# Changing a nanobody against methylmalonyl-CoA mutase

The target is methylmalonyl-CoA mutase from a Chloroflexota bacterium, possibly just one domain: MEDKKVRIILAKLGLDDHSRPLYVLSKAFRDAGMEVINLGPFQTPELVVKAAVDEDADAIGLSFHTVSYIGWIGRVMKVLKMKKREDILLFIGGAIPEEDEEAIEDAGVKGVFRPGTSLEEITDSIISTVKRERWRVVEAKP

The starting nanobody, numbered sequentially along its chain: DVQLQASGGGSVQAGGSLRLSCVASQNIEDLIAMGWYRQVPGSQRERVALIRIVNNDAAGSVEGRFTISRDNAKNSIYLQMNNLKPEDSAVYYCRAIDDGEYWGQGTQVTVSS

All structures and binding effects here are computed, not measured, and may be mistaken.

## Asp98Gln + Gly100Tyr

What happens when CDR3 loses a charge and gains a ring? The design is predicted to bind more weakly, and no reliable pose emerges. Asp98 has a salt bridge to target Lys78 that neutral glutamine cannot reproduce, while tyrosine adds bulk where Gly100 only grazes target Ile70. Either change could be responsible.

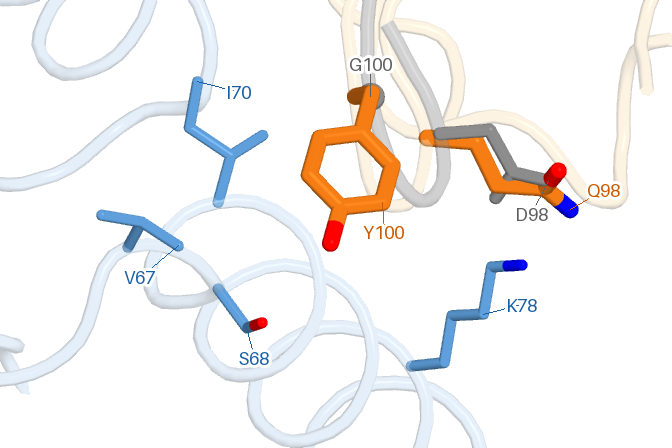
Asp98Gln + Gly100Tyr on the parent's pose near target Ile70 and Lys78, with old side chains gray, new ones orange and target residues blue. Only one of the repeated predictions is pictured each time, with dashes for its possible hydrogen bonds; the discussion ignores those that don't recur across predictions.

## Asp30Asn + Asn55Gly

How does an amide in CDR1 fare with a glycine in CDR2? This design is superior by the score and becomes the parent. Position 30 keeps its backbone hydrogen bond to target Lys78, and position 55 still skims target Glu86. Binder Arg52 stops packing against target Asp106, so the contacts do not explain the gain.

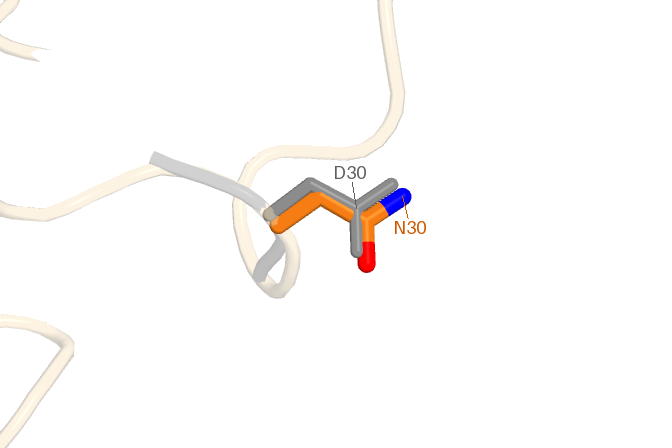
Asp30Asn, with no target residue near enough to draw.

## Ile32Trp + Gly100Phe

What do aromatic rings do in CDR1 and CDR3? They are predicted to impair binding severely, leaving no dependable pose. In the parent, Ile32 nestles against target Gly74, Lys78 and Ala107. Tryptophan may be too large there, though phenylalanine near target Ile70 could also interfere.

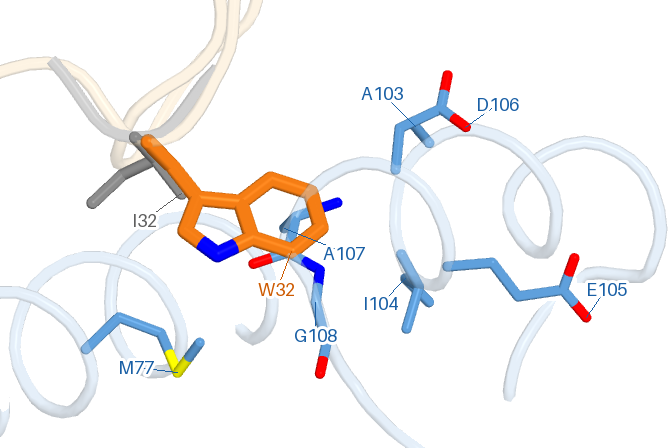
Ile32Trp on the parent's pose, near target Met77, Asp106 and Ala107.

## Ile97Phe + Asp99Leu

Does a greasier CDR3 help? The design is far inferior by the score and cannot be placed with confidence. Ile97 rests on target Ala103, Asp106 and Ala107, where a rigid ring may fit poorly. Leucine also removes a charge at the fringe, by target Gly71.

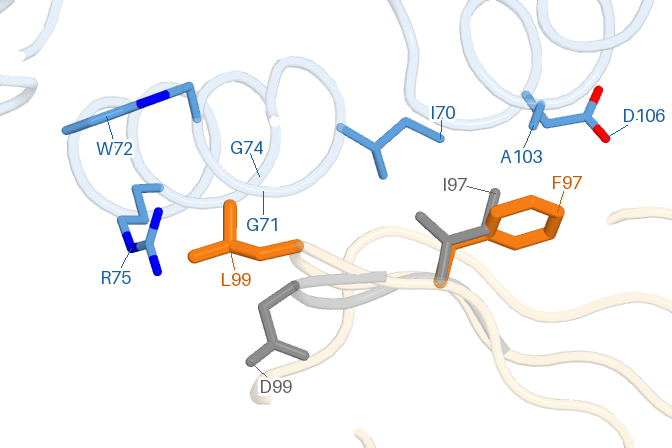
Ile97Phe + Asp99Leu on the parent's pose, near target Gly71, Ala103 and Asp106.

## Asn30Arg + Leu50Thr

What follows from lengthening a CDR1 side chain and shortening one in CDR2? Predicted binding is much weaker, and the pose is uncertain. Threonine may not reach target Asp106 as Leu50 does, and arginine brings a positive charge toward target Lys78.

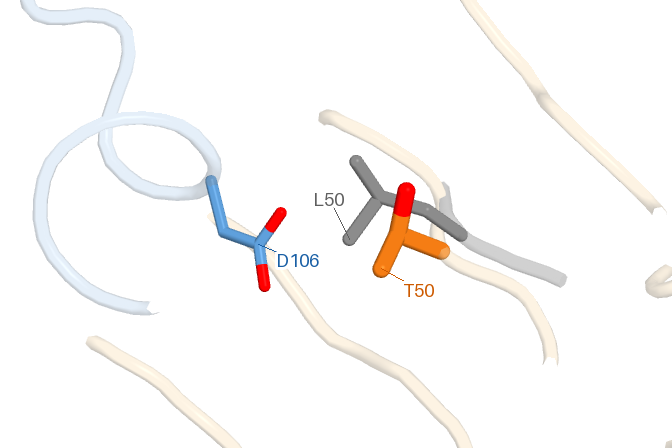
Leu50Thr beside target Asp106.

## Glu29Phe + Asp98Trp

Can rings stand in for acids in CDR1 and CDR3? The swap is predicted to impair binding greatly, with no trustworthy pose. The parent has a backbone hydrogen bond from Glu29 to target Lys81 and a salt bridge from Asp98 to target Lys78. Bulky, uncharged rings probably suit these lysines less well.

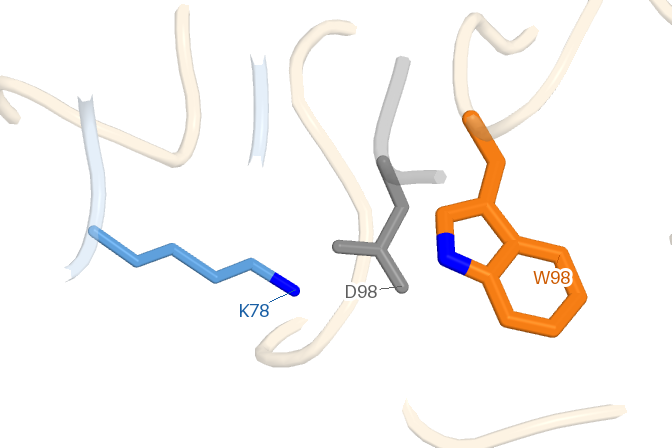
Asp98Trp beside target Lys78.

## Asn30Tyr + Ile53Gln

How about tyrosine in CDR1 and glutamine in CDR2? By the score the pair is far inferior, and its placement is unresolved. Asn30 has its backbone bond to target Lys78, while Ile53 only brushes target Lys81. These contacts do not reveal which change does the damage.

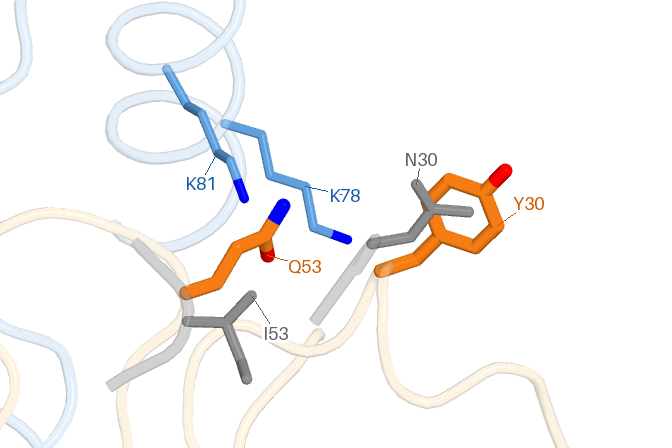
Asn30Tyr + Ile53Gln near target Lys78 and Lys81.

## Arg52Gln

Can glutamine replace this CDR2 arginine? The design is predicted to bind far more weakly and has no convincing pose. Arg52 hydrogen-bonds to the backbone of target Glu105 and Asp106 and lies against Gly108. Glutamine is shorter and neutral, so it probably cannot serve those backbone oxygens as well.

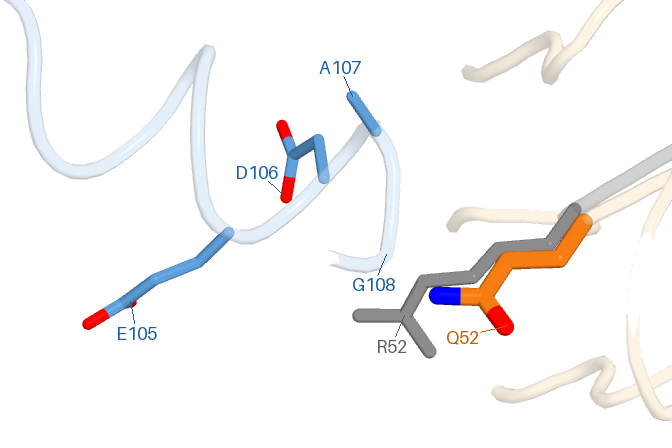
Arg52Gln near target Glu105, Asp106 and Gly108.

## Glu101Gln

What does neutralizing this CDR3 acid do? It is predicted to improve binding, and the change is carried forward. Both side chains pack against target Ala103, although framework Arg47 loses some packing on target Asp106. With target Asp100, Glu102 and Asp106 in the area, reduced repulsion is a plausible reason.

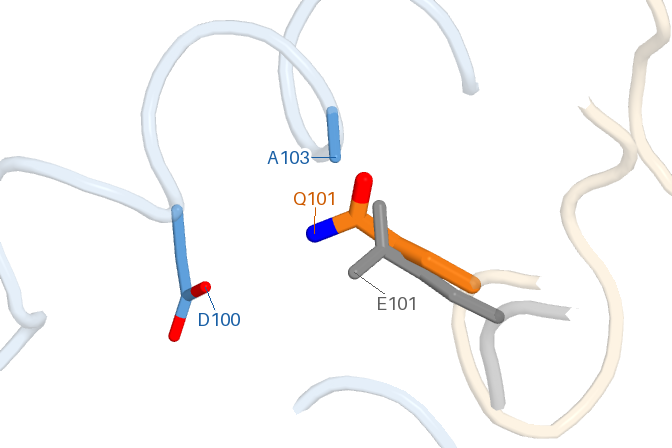
Glu101Gln near target Asp100 and Ala103.

## Ile32Val + Arg95Pro

How does valine in CDR1 combine with proline in CDR3? The result is far inferior by the score, with no reliable pose. Valine trims one carbon from the contact with target Gly74, Lys78 and Ala107. Proline seems the harsher change, since it removes Arg95's salt bridge to target Asp106 and constrains the backbone.

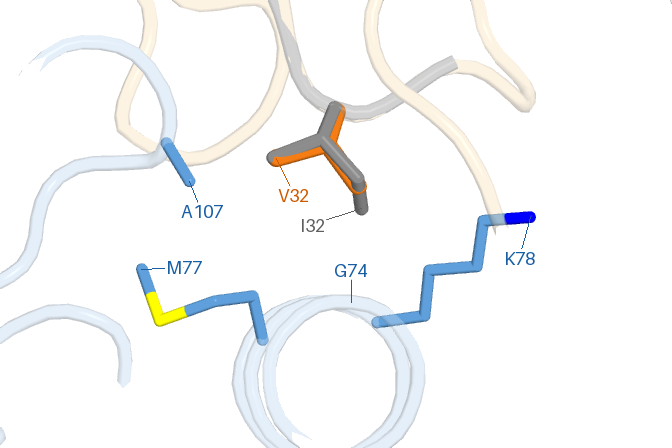
Ile32Val near target Gly74, Met77, Lys78 and Ala107.

## Leu50Phe + Arg95Lys

What if CDR2 gains a ring and lysine replaces a CDR3 arginine? Binding is predicted to be much weaker. Phe50 still packs on target Asp106, but Lys95 loses the salt bridge there and merely grazes target Ala103. New bonds from framework Tyr37 and Arg47 to target Glu102 do not compensate. Positive charge alone seems insufficient at 95.

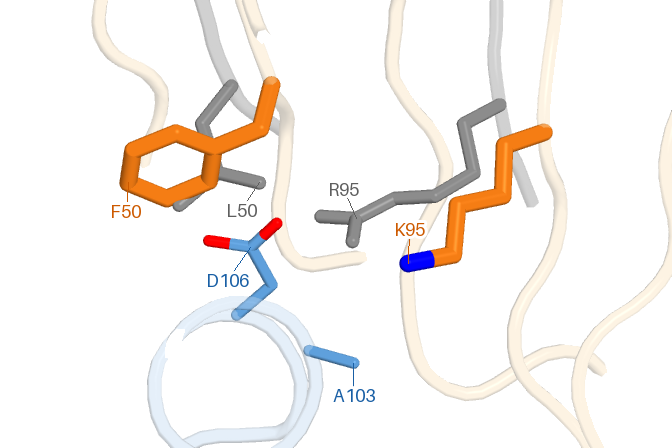
Leu50Phe + Arg95Lys near target Ala103 and Asp106.

## Val54Ile + Arg95Tyr

What comes of isoleucine in CDR2 with tyrosine in CDR3? This design is predicted to bind far more weakly. Ile54 trades target Met77 for Glu86 while keeping Lys81. Tyr95 hardly meets target Asp106, and binder Ile97 and Gln101 both leave target Ala103. Arg47 gains a salt bridge to target Glu102, but the lost bridge from 95 probably matters more.

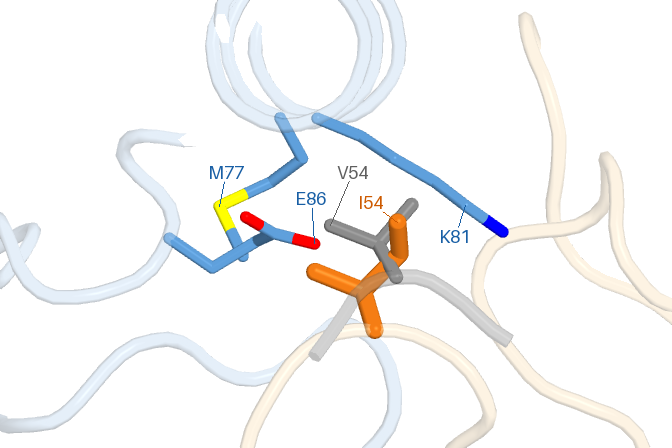
Val54Ile near target Met77, Lys81 and Glu86.

## Ile32Val + Val54Thr + Gly100Ser

How do modest changes in all three loops add up? They are predicted to improve binding, and all are kept. Val32 holds target Gly74 and Ala107 but releases Lys78. Thr54 keeps target Met77 and shifts from Lys81 to Lys78, and Ser100 still only skims target Ile70.

A backbone hydrogen bond to target Lys81 now comes from binder Ile53 instead of Glu29. No single change can be credited, but valine's presence here points to proline as the trouble in Ile32Val + Arg95Pro.

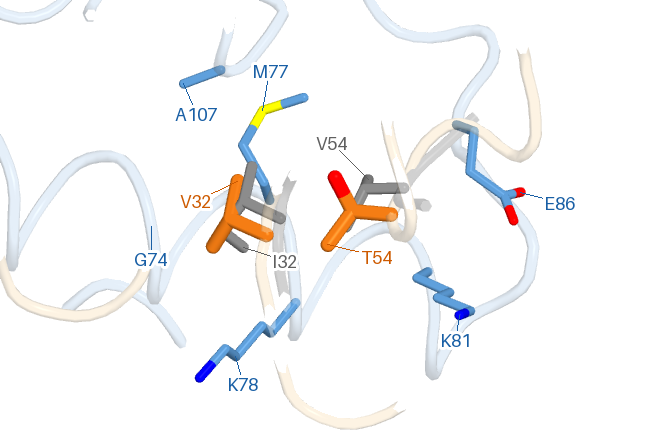
Ile32Val + Val54Thr near target Gly74, Met77, Lys78 and Ala107.

## Val32Asp

Does an acid suit this CDR1 position? It is predicted to impair binding sharply, and no dependable pose remains. Val32 covers target Gly74 and Ala107, a nonpolar patch where a carboxylate would probably shed water without gaining a good partner.

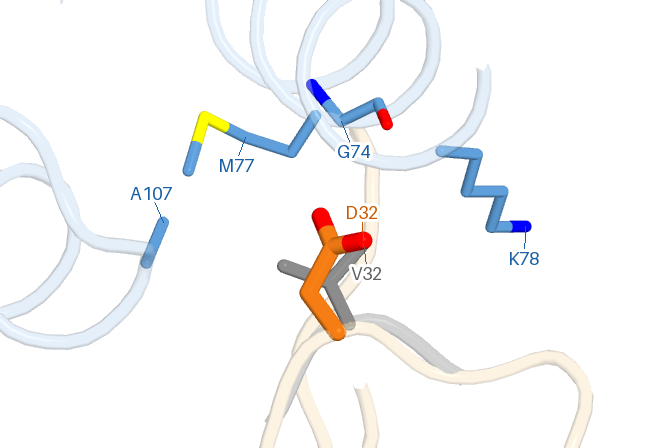
Val32Asp on the parent's pose, near target Gly74, Lys78 and Ala107.

## Met34Ile + Ala58Ser

What about isoleucine in CDR1 and serine in CDR2? The design is predicted to bind more tightly and takes over as the parent. Neither position touches the target steadily, before or after, so the effect may be indirect.

Packing appears between binder Val32 and target Met77, Tyr37 and target Asp106, and Arg52 and target Gly108. Meanwhile Ile53 loses its backbone bond, Thr54 leaves target Lys78, and Gln101 leaves target Ala103.

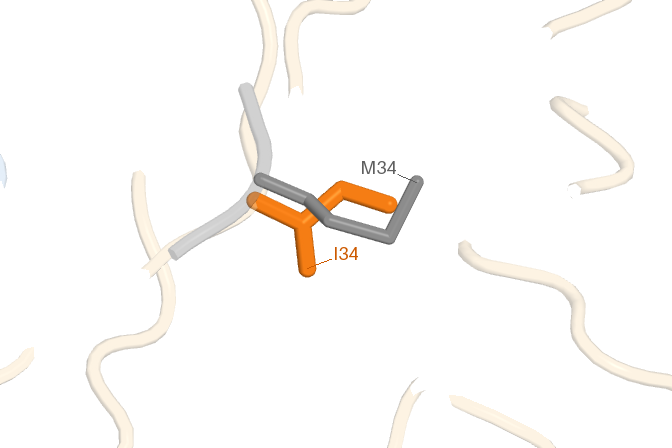
Met34Ile, with no target residue near enough to draw.

## Ile53Gln + Asp99Ser

How do neutral polar residues fare in CDR2 and CDR3? They are far inferior by the score. Gln53 keeps the packing on target Lys81 and adds a backbone hydrogen bond, and binder Gln101 gains a bond to target Asp100. Ser99, like aspartate, only brushes target Ile70 and Gly71. The contacts leave the drop unexplained.

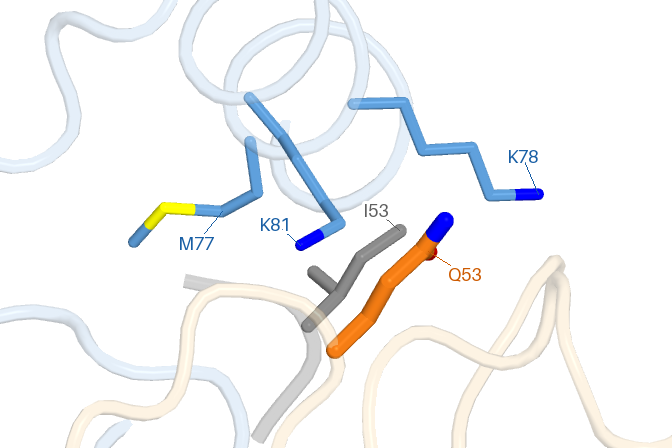
Ile53Gln near target Met77, Lys78 and Lys81.

## Asn56Pro + Asp98Asn

What do proline in CDR2 and asparagine in CDR3 bring? Predicted binding is about the same, so the parent stays. Pro56 gives up a faint contact with target Lys110, and Asn98 replaces the salt bridge to target Lys78 with a hydrogen bond. A short polar partner may be enough for that lysine.

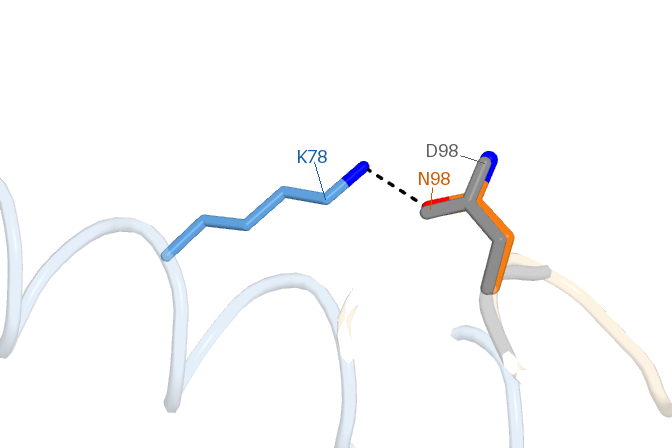
Asp98Asn beside target Lys78.

## What the predictions favor

The best design carries Asp30Asn + Ile32Val + Met34Ile + Val54Thr + Asn55Gly + Ala58Ser + Gly100Ser + Glu101Gln. It has a confidently modelled interface and is predicted to bind far more tightly than the start.

Its sequence is: DVQLQASGGGSVQAGGSLRLSCVASQNIENLVAIGWYRQVPGSQRERVALIRITGNDSAGSVEGRFTISRDNAKNSIYLQMNNLKPEDSAVYYCRAIDDSQYWGQGTQVTVSS

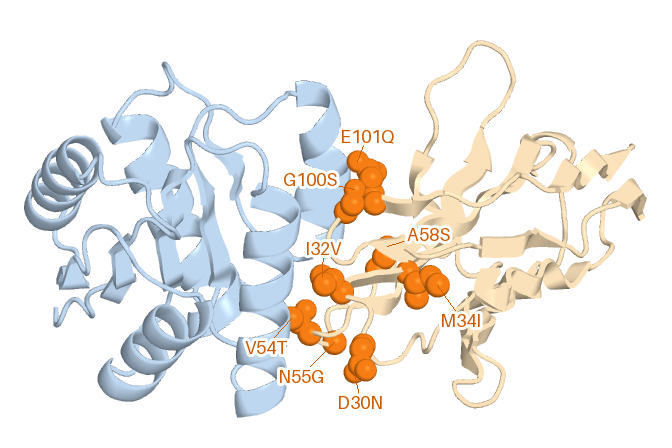
The final complex, with the target pale blue, the binder pale orange and changed side chains as orange spheres.

The predictions favor surrounding target Asp106. Binder Arg47 and Arg95 form salt bridges to it, Tyr37 hydrogen-bonds to it, Leu50 packs against it, and Arg52 bonds to the backbone there and at Glu105. Arg95 also pairs with target Glu102. Every design replacing Arg52 or Arg95 scores far worse, though only Arg52 is tested alone. Near this acidic stretch, glutamine is preferred to glutamate at binder position 101.

The target's helical surface appears to want compact aliphatic side chains, with binder Val32 on Gly74, Met77 and Ala107, and Ile97 on Ala103 and Ala107. Nearby, binder Thr54 rests on target Met77 and Ile53 on target Lys81. Target Lys78 takes a backbone bond from binder Asn30 and a short polar partner at 98, aspartate or perhaps asparagine.

The predictions argue against an acid at binder position 32. They also counsel caution with glutamine at 53 and with new aromatic rings in the loops, which accompany a worse score every time, though always alongside another change.